The target is a PhiE125 gp8 family phage protein from Alphaproteobacteria.

Target sequence: MSGIVTLVPPQDRAVTLEEARQQLRLDAHDEDMLLAVHLDAAQAELERLADLRLCPQALAMVLDAWPDEITVPVRPVTIAAITYTATGGATVTLPEAAYVARARHGFVRIRPAAGTSWPTLAPDGQITITLSAGFAEGHPDLAIARAAILVKTASLFENREGAGCLAFDTLVNQLAARWV

Starting minibinder: SRERVEEYIERVMEAVERLGASWRAIEIILFLIVLVFDEGERYADELEEVIEAFERGDYESFLRSLDRLIDKIGERDPEAYDQLKREVEALRAQ

A model of the two together, with the target as the first chain:
């Protein structure tokens, strides 16, 4: 069983409450709670649809066994460390030379270094891949994501039922990983 | 290209911050930016006219250039035309 857990949450939203209030021309006091709900919903939906983590944060991917190849199912990420429970119960950090990480279609894939295999995992041991996630400030994809979040938030706020949010869907498609 | 799409989006969002705008107009423009660059920049000049009018706050020129762009898209994509015309009609009703 594998999963992603958040170790250090992002410090802020991709679009701050202040930015959204200003851009949507809303009364700051009366609608802040509703606005925050819509911003969080829009960002969460975008991140789910495009397999993204927009804002700098630390994650862990926890595994119960070594697969032949580890695929990190969120992006963008870099590998901070890989640790595992060695035989005898000690936590061991893999040296960077022990594995190769390559991105394919935006997703990082990790294999043992050429000609090697993963080390032996203790019975009931686990593997932890520590990740740095999120876009650097000024990244063009973050700009596209912020626009998508704002337009979706505005749509939710205006209660435009039935029409959907054409711009949101279109922008999310621009951000999505390409199929090959 | 992704970089060209991002550049236009940044221009629009900067103009919105400075001038304010109807979110219907913003949604139409954002959709058009992506659509135009998916067509290999076939309508890039027409899009530039729309964005320049929007950046100036010249609403009459914006609507005229928007209609021209939508009409030109509609010559090749009737479904997009119908959708865009509905959105512009809703915009004008504001």
């Amino acid at each position: 069983m594998s999963g992603i857990v958040t170790l250090v949450p992002p410090q802020d939203r991709a679009v701050t409450l202040e930015e959204a209030r200003q851009q949507l021309r809303l009364d700051a006091h009366d609608e802040d709670m509703l606005l925050a709900v819509h911003l969080d919903a829009a960002q969460a939906e975008l991140e789910r649809l495009a397999d993204l983590r927009l804002c700098p944060q630390a994650l862990a991917m926890v595994l119960d066994a070594w697969p032949d190849e580890i695929t990190v199912p969120v992006r963008p990420v870099t590998i901070a460390a890989i640790t595992y429970t060695a035989t005898g119960g000690a936590t061991v950090t893999l040296p960077e030379a022990a594995y190769v990480a390559r991105a394919r279609h935006g997703f990082v894939r990790i294999r043992p270094a050429a000609g090697t295999s993963w080390p032996t995992l203790a019975p009931d041991g686990q593997i932890t891949i520590t990740l740095s996630a999120g876009f650097a400030e000024g990244h063009p994809d973050l700009a596209i994501a912020r626009a998508a979040i704002l337009v979706k938030t505005a749509s939710l706020f205006e209660n435009r039922e039935g029409a959907g949010c054409l711009a949101f869907d279109t922008l999310v498609n621009q951000l999505a990983a390409r199929w090959v | 290209s992704r970089e060209r799409v991002e550049e236009y989006i940044e221009r629009v969002m900067e103009a919105v911050e400075r001038l304010g705008a109807s979110w219907r107009a913003i949604e139409i423009i954002l959709f058009l930016i992506v659509l135009v660059f998916d067509e290999g920049e076939r309508y890039a000049d027409e899009l530039e006219e729309v964005i320049e009018a929007f950046e100036r706050g010249d609403y009459e020129s914006f609507l005229r250039s928007l209609d021209r762009l939508i009409d030109k898209i509609g010559e090749r994509d009737p479904e997009a035309y119908d959708q865009l015309k509905r959105e512009v009609e809703a915009l004008r009703a504001q």

Every structure and outcome here comes from computation, not from measurements of binding.

Q: With the starting design as the template, what does W23Y+L30I do in binder helix 2?

A: The variant ranks far lower. W23 lies against target Q23, L24, L150, V151 and A154, whereas tyrosine keeps only A154. I30 settles more firmly against target A167 and L171. The smaller ring probably underfills the tryptophan's site, though neither substitution is tested alone.

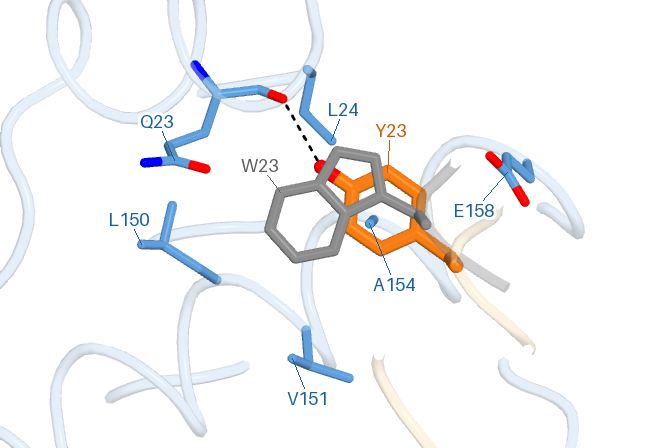
W23Y, with the old side chain gray, the new one orange, and target residues including L24, L150, V151 and A154 blue. These views use one predicted model apiece and draw its polar contacts as dashes; the discussion ignores those that don't recur across predictions.

Q: How does E10Y+W23R, in binder helices 1 and 2, compare?

A: It is predicted to bind far more weakly, and no reliable complex emerges. E10 only grazes target A143, so the likelier cause is replacing W23's broad ring with a charged chain in largely nonpolar surroundings.

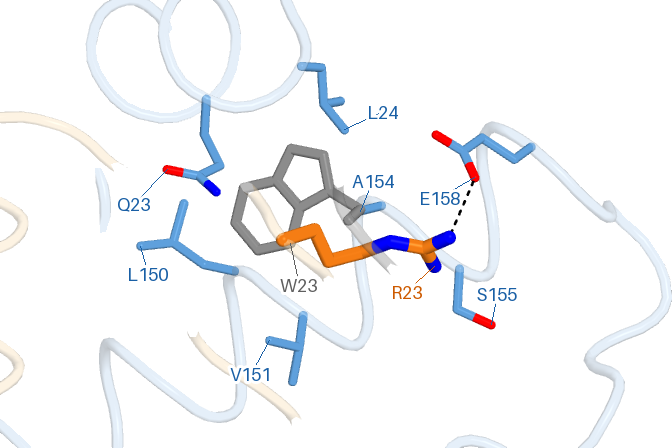
W23R beside target L24, L150, V151, A154 and E158.

Q: What about W23F+E87V?

A: This variant ranks far worse and cannot be placed with confidence. E87, in binder helix 5, has no consistent target contact to lose. Phenylalanine is aromatic but smaller than tryptophan, suggesting that position 23 needs size as well as hydrophobicity.

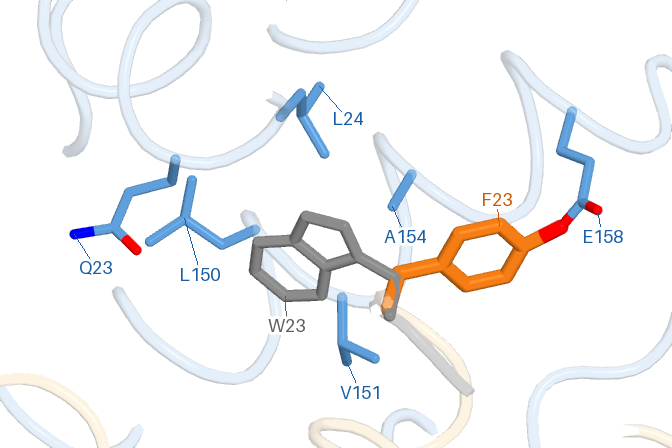
W23F among target Q23, L24, L150, V151 and A154.

Q: What follows from M13E+E87R?

A: The pair is predicted to weaken binding greatly, leaving the binder's placement uncertain. M13, in helix 1, brushes target Q23 and L150. Burying a carboxylate there could be costly, but the charge reversal at binder position 87 may also contribute.

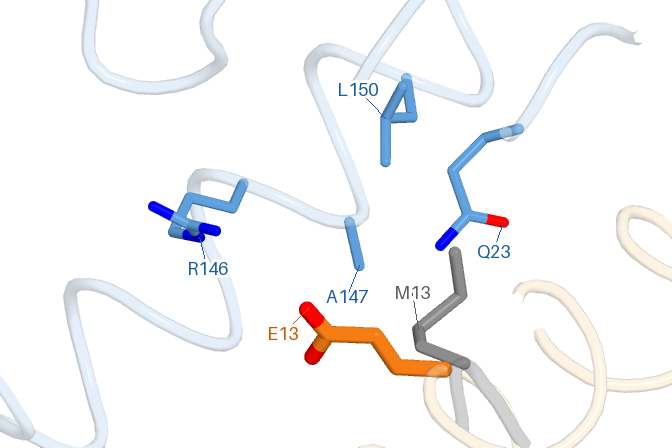
M13E, overlaid on the template's pose, near target Q23, R146, A147 and L150.

Q: How does I9Y+W23E fare?

A: It ranks far lower, with no dependable binding geometry. I9, in binder helix 1, rests against target I144, where tyrosine may be too bulky. Glutamate at 23 meanwhile offers a charge to the nonpolar patch that tryptophan covers.

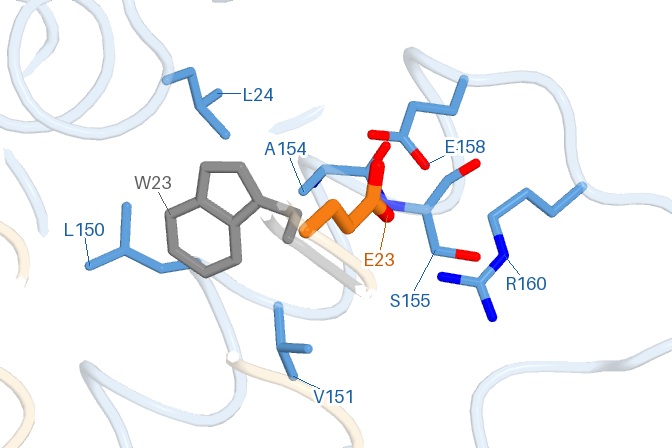
W23E, overlaid on the template's pose, near target L24, L150, V151 and A154.

Q: What is the effect of E17K+F31W, in binder helices 1 and 2?

A: The variant is predicted to bind more weakly. K17 keeps the backbone hydrogen bond to target R25 and adds contact with target Q23. W31 meets target L166 and T170, as phenylalanine does, but binder Q83 loses L166. The larger ring may disturb its neighbors without reaching anything new.

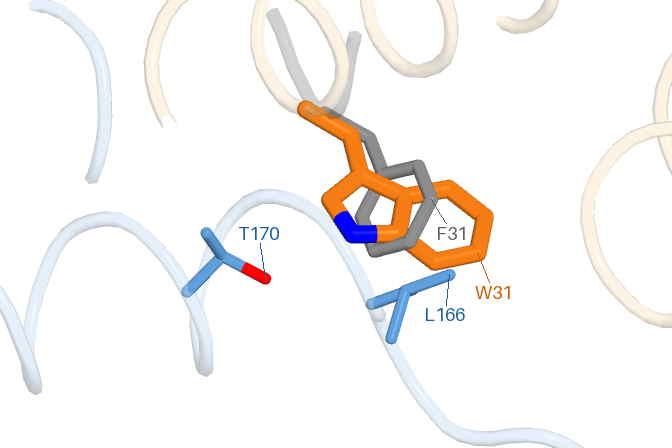
F31W against target L166 and T170.

Q: Where does E10Y+E17Y, both in binder helix 1, rank?

A: It ranks lower than the template. Y10 finds no steady partner, and Y17 leans on target Q22. The backbone hydrogen bonds from binder positions 16 and 17 to target R25 disappear, a loss the new ring contact apparently cannot repay.

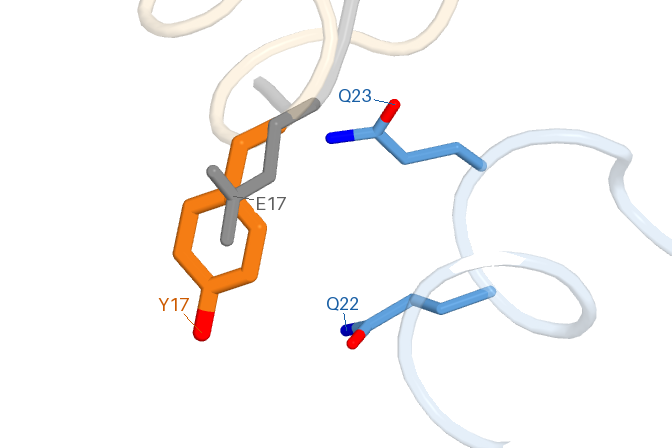
E17Y beside target Q22 and Q23.

Q: What happens with R24Q+E27I in binder helix 2?

A: Binding is predicted to weaken greatly, and the complex becomes uncertain. R24Q removes a positive charge near target R160, which in principle should help. However, E27 forms a salt bridge with R160 while touching target V151 and A167, and isoleucine cannot supply that polar interaction.

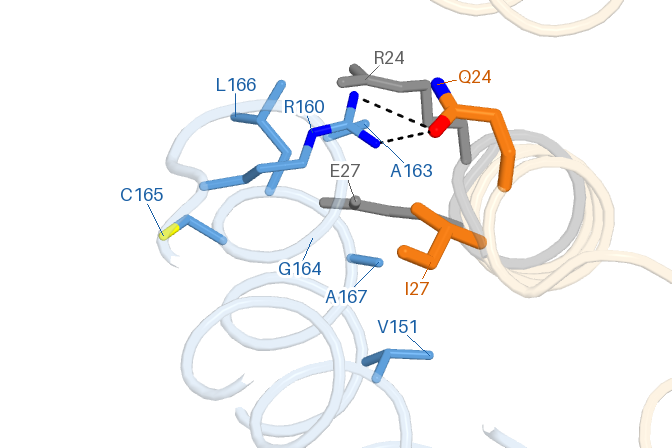
R24Q+E27I near target V151, R160 and the G164 to A167 stretch.

Q: How does Y8R+D38T, in binder helices 1 and 2, perform?

A: It ranks far higher and becomes the template. Position 8 has no stable target contact either way, and position 38 still just skims target Q174. Elsewhere, binder M13 gains target A147 and binder F37 gains Q174, while binder R2 loses its bonds to D141 and Q174 and binder E6 loses A143. The helices may settle differently, but the substituted residues' own contacts do not explain the gain.

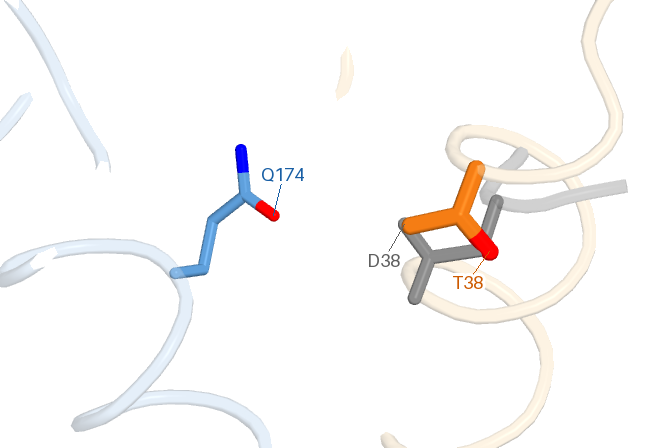
D38T beside target Q174.

Q: What does V16Q+E17R do in binder helix 1?

A: This variant is predicted to bind more tightly, and both substitutions are carried forward. Q16 trades a backbone hydrogen bond to target R25 for a hydrogen bond to target Q23. R17 keeps its backbone bond to R25 while lying against Q23 and hydrogen bonding to it. Long polar side chains plausibly suit this glutamine. Binder R2 also recovers its bonds, though binder W23 loses target L150.

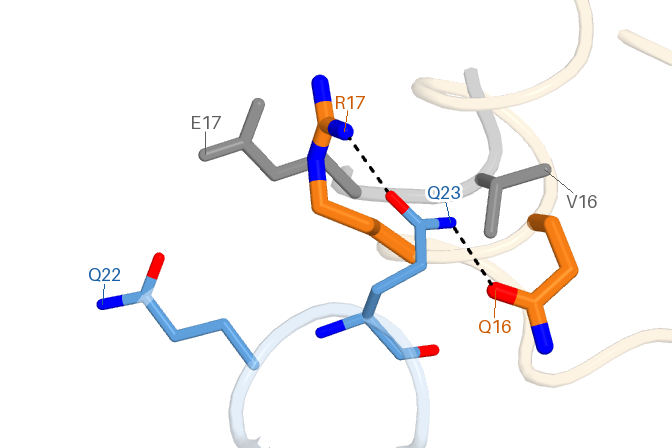
V16Q+E17R beside target Q22 and Q23.

Q: How does R2K+E87S compare with this template?

A: It ranks worse. Near the binder's N-terminus, K2 retains target P140 and the D141 salt bridge but gives up Q174 and W179. S87 drops a contact with target L166, and binder E27 loses its hydrogen bonds to the backbone of target L166 and A167. Either region could account for the decline.

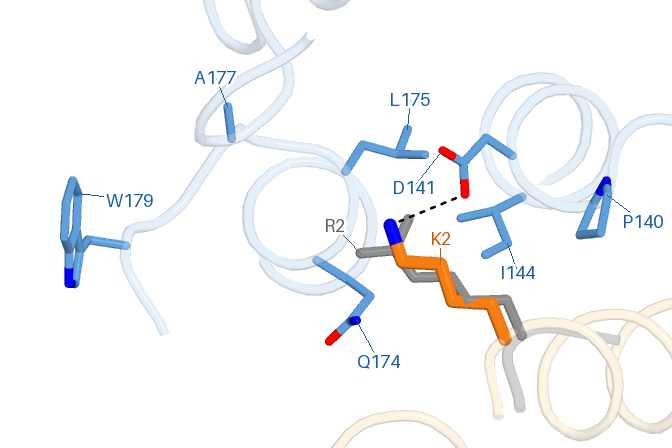
R2K near target P140, D141, Q174 and W179.

Q: What comes of M13L+E27K?

A: The variant is predicted to bind far more weakly. L13 keeps target Q23 and A147 but not L150. K27 hydrogen bonds to target S155 in place of the L166 and A167 backbone. Lysine cannot accept hydrogen bonds from backbone NH groups as a carboxylate can, which may explain much of the drop.

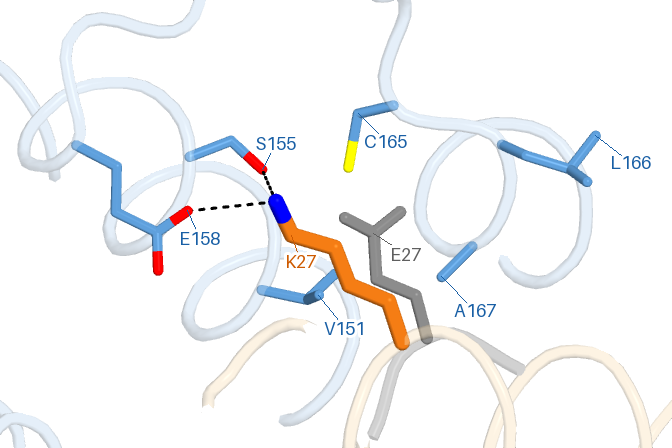
E27K near target V151, S155, L166 and A167.

Q: And R2Y+E27D?

A: It ranks better and takes over as the template. The shorter D27 preserves the hydrogen bonds to the backbone of target L166 and A167 and nestles against V151, C165 and L166. Y2 sheds all of arginine's steady contacts, so those appear dispensable here. Binder E6 gains a salt bridge to target R178, and binder W23 regains L150. A snugger acid at 27 is a plausible cause, though it is not isolated.

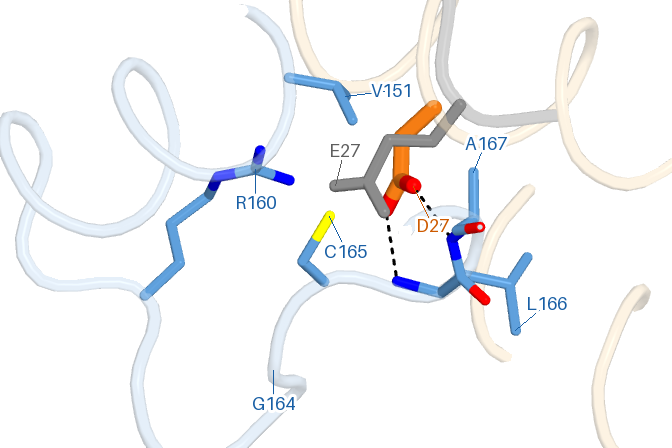
E27D beside target V151, C165, L166 and A167.

Q: What does D27A+L84F change?

A: It is predicted to weaken binding greatly. A27 touches only target A163, having lost the backbone hydrogen bonds, and binder F31 loses target A167. In helix 5, F84 gives up leucine's faint contact with target L166. The missing carboxylate seems the larger loss.

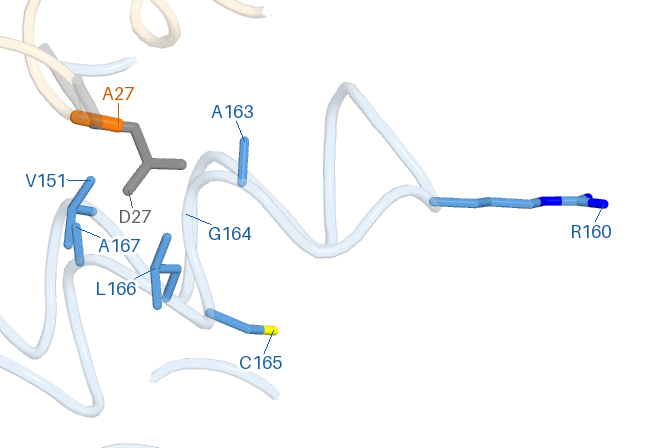
D27A near target V151, A163, L166 and A167.

Q: How does E6M+E87S do?

A: The variant ranks lower. In binder helix 1, M6 keeps target P140 and swaps I144 for A143, but cannot form the salt bridge to R178. S87 gains a hydrogen bond to the backbone of target A163. The lost charge pair may matter, although E87S also appears in an earlier lower-ranked variant.

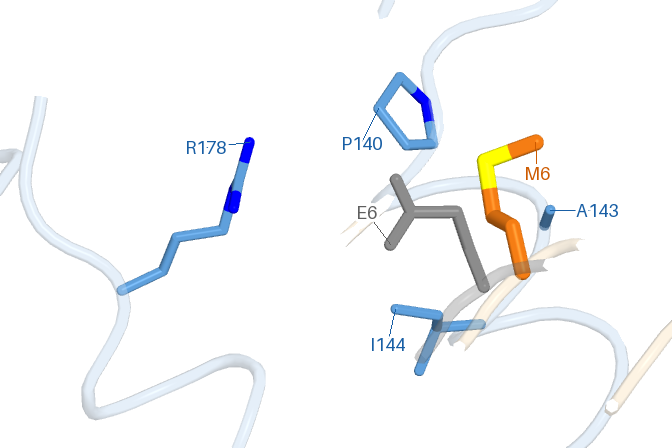
E6M near target P140, A143, I144 and R178.

Q: What is the result of R17H+F31S?

A: Binding is predicted to be weaker. H17 keeps the backbone bond to target R25 but shifts from target Q23 to Q22. S31 retains target L166 and loses A167 and T170, while binder D27 and L30 both lose target V151. Serine is probably too small to cover this surface.

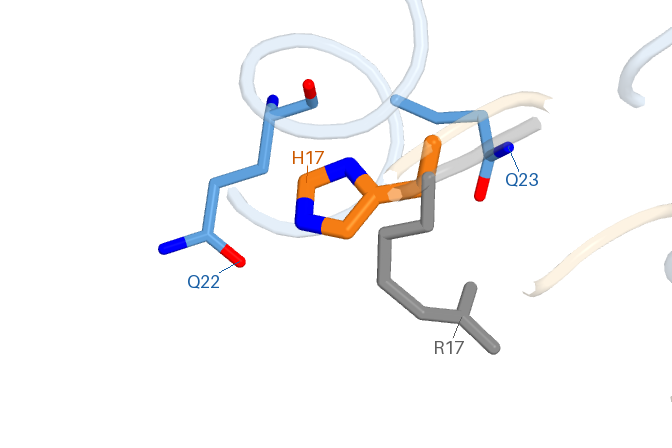
R17H beside target Q22 and Q23.

Q: How does R24D+L30V, in binder helix 2, turn out?

A: It ranks far worse, even though D24 forms a salt bridge with target R160. V30 keeps target L171 but exchanges V151 for A167, and binder E6, I9 and E10 lose contacts with target R178, I144 and A143, respectively. The shorter, beta-branched valine may reseat the binder, or the new salt bridge may pull it askew.

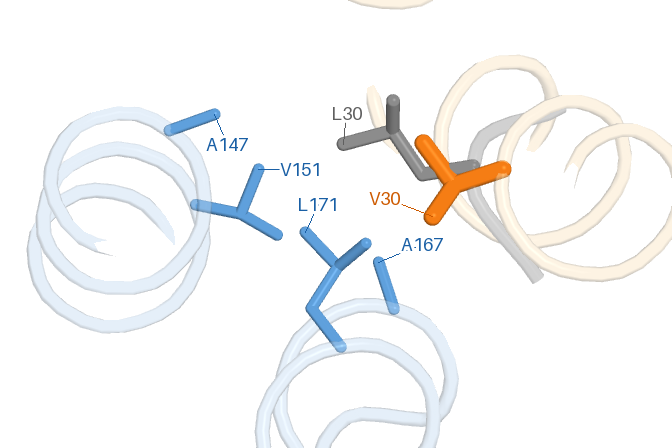
L30V among target A147, V151, A167 and L171.

The best design overall carries R2Y+Y8R+V16Q+E17R+E27D+D38T. It ranks far higher than the start, and its interface is predicted with confidence.

Final sequence: SYERVEERIERVMEAQRRLGASWRAIDIILFLIVLVFTEGERYADELEEVIEAFERGDYESFLRSLDRLIDKIGERDPEAYDQLKREVEALRAQ

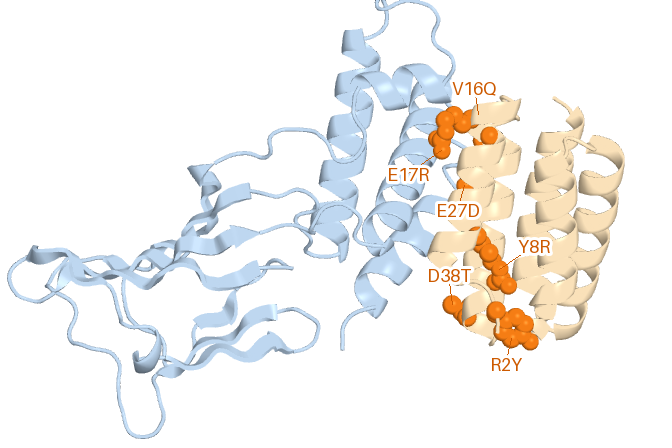
The final complex, with the target pale blue, the binder pale orange and side chains that differ from the start as orange spheres.

The predictions favor a binder whose helix 2 covers the target's nonpolar surface: tryptophan at 23 against target L24, L150, V151 and A154, leucine at 30 against V151 and L171, and phenylalanine at 31 against L166, A167 and T170. They also favor an acid at 27, aspartate in the best design, to hydrogen bond with the backbone of target L166 and A167.

Along binder helix 1, the favored pattern is nonpolar residues at 5, 9 and 13 facing target I144, A147 and L150, glutamate at 6 for target R178, and glutamine and arginine at 16 and 17 for target Q23, with backbone bonds to R25 intact. Y8R+D38T is worth keeping, although its predicted benefit is unexplained.

Because substitutions come in pairs, each warning is an inference. The predictions argue against replacing W23, removing the acid at 27, putting beta-branched residues at 30, resizing F31 or placing a charge at 13, and against counting on a new salt bridge to make up for lost packing.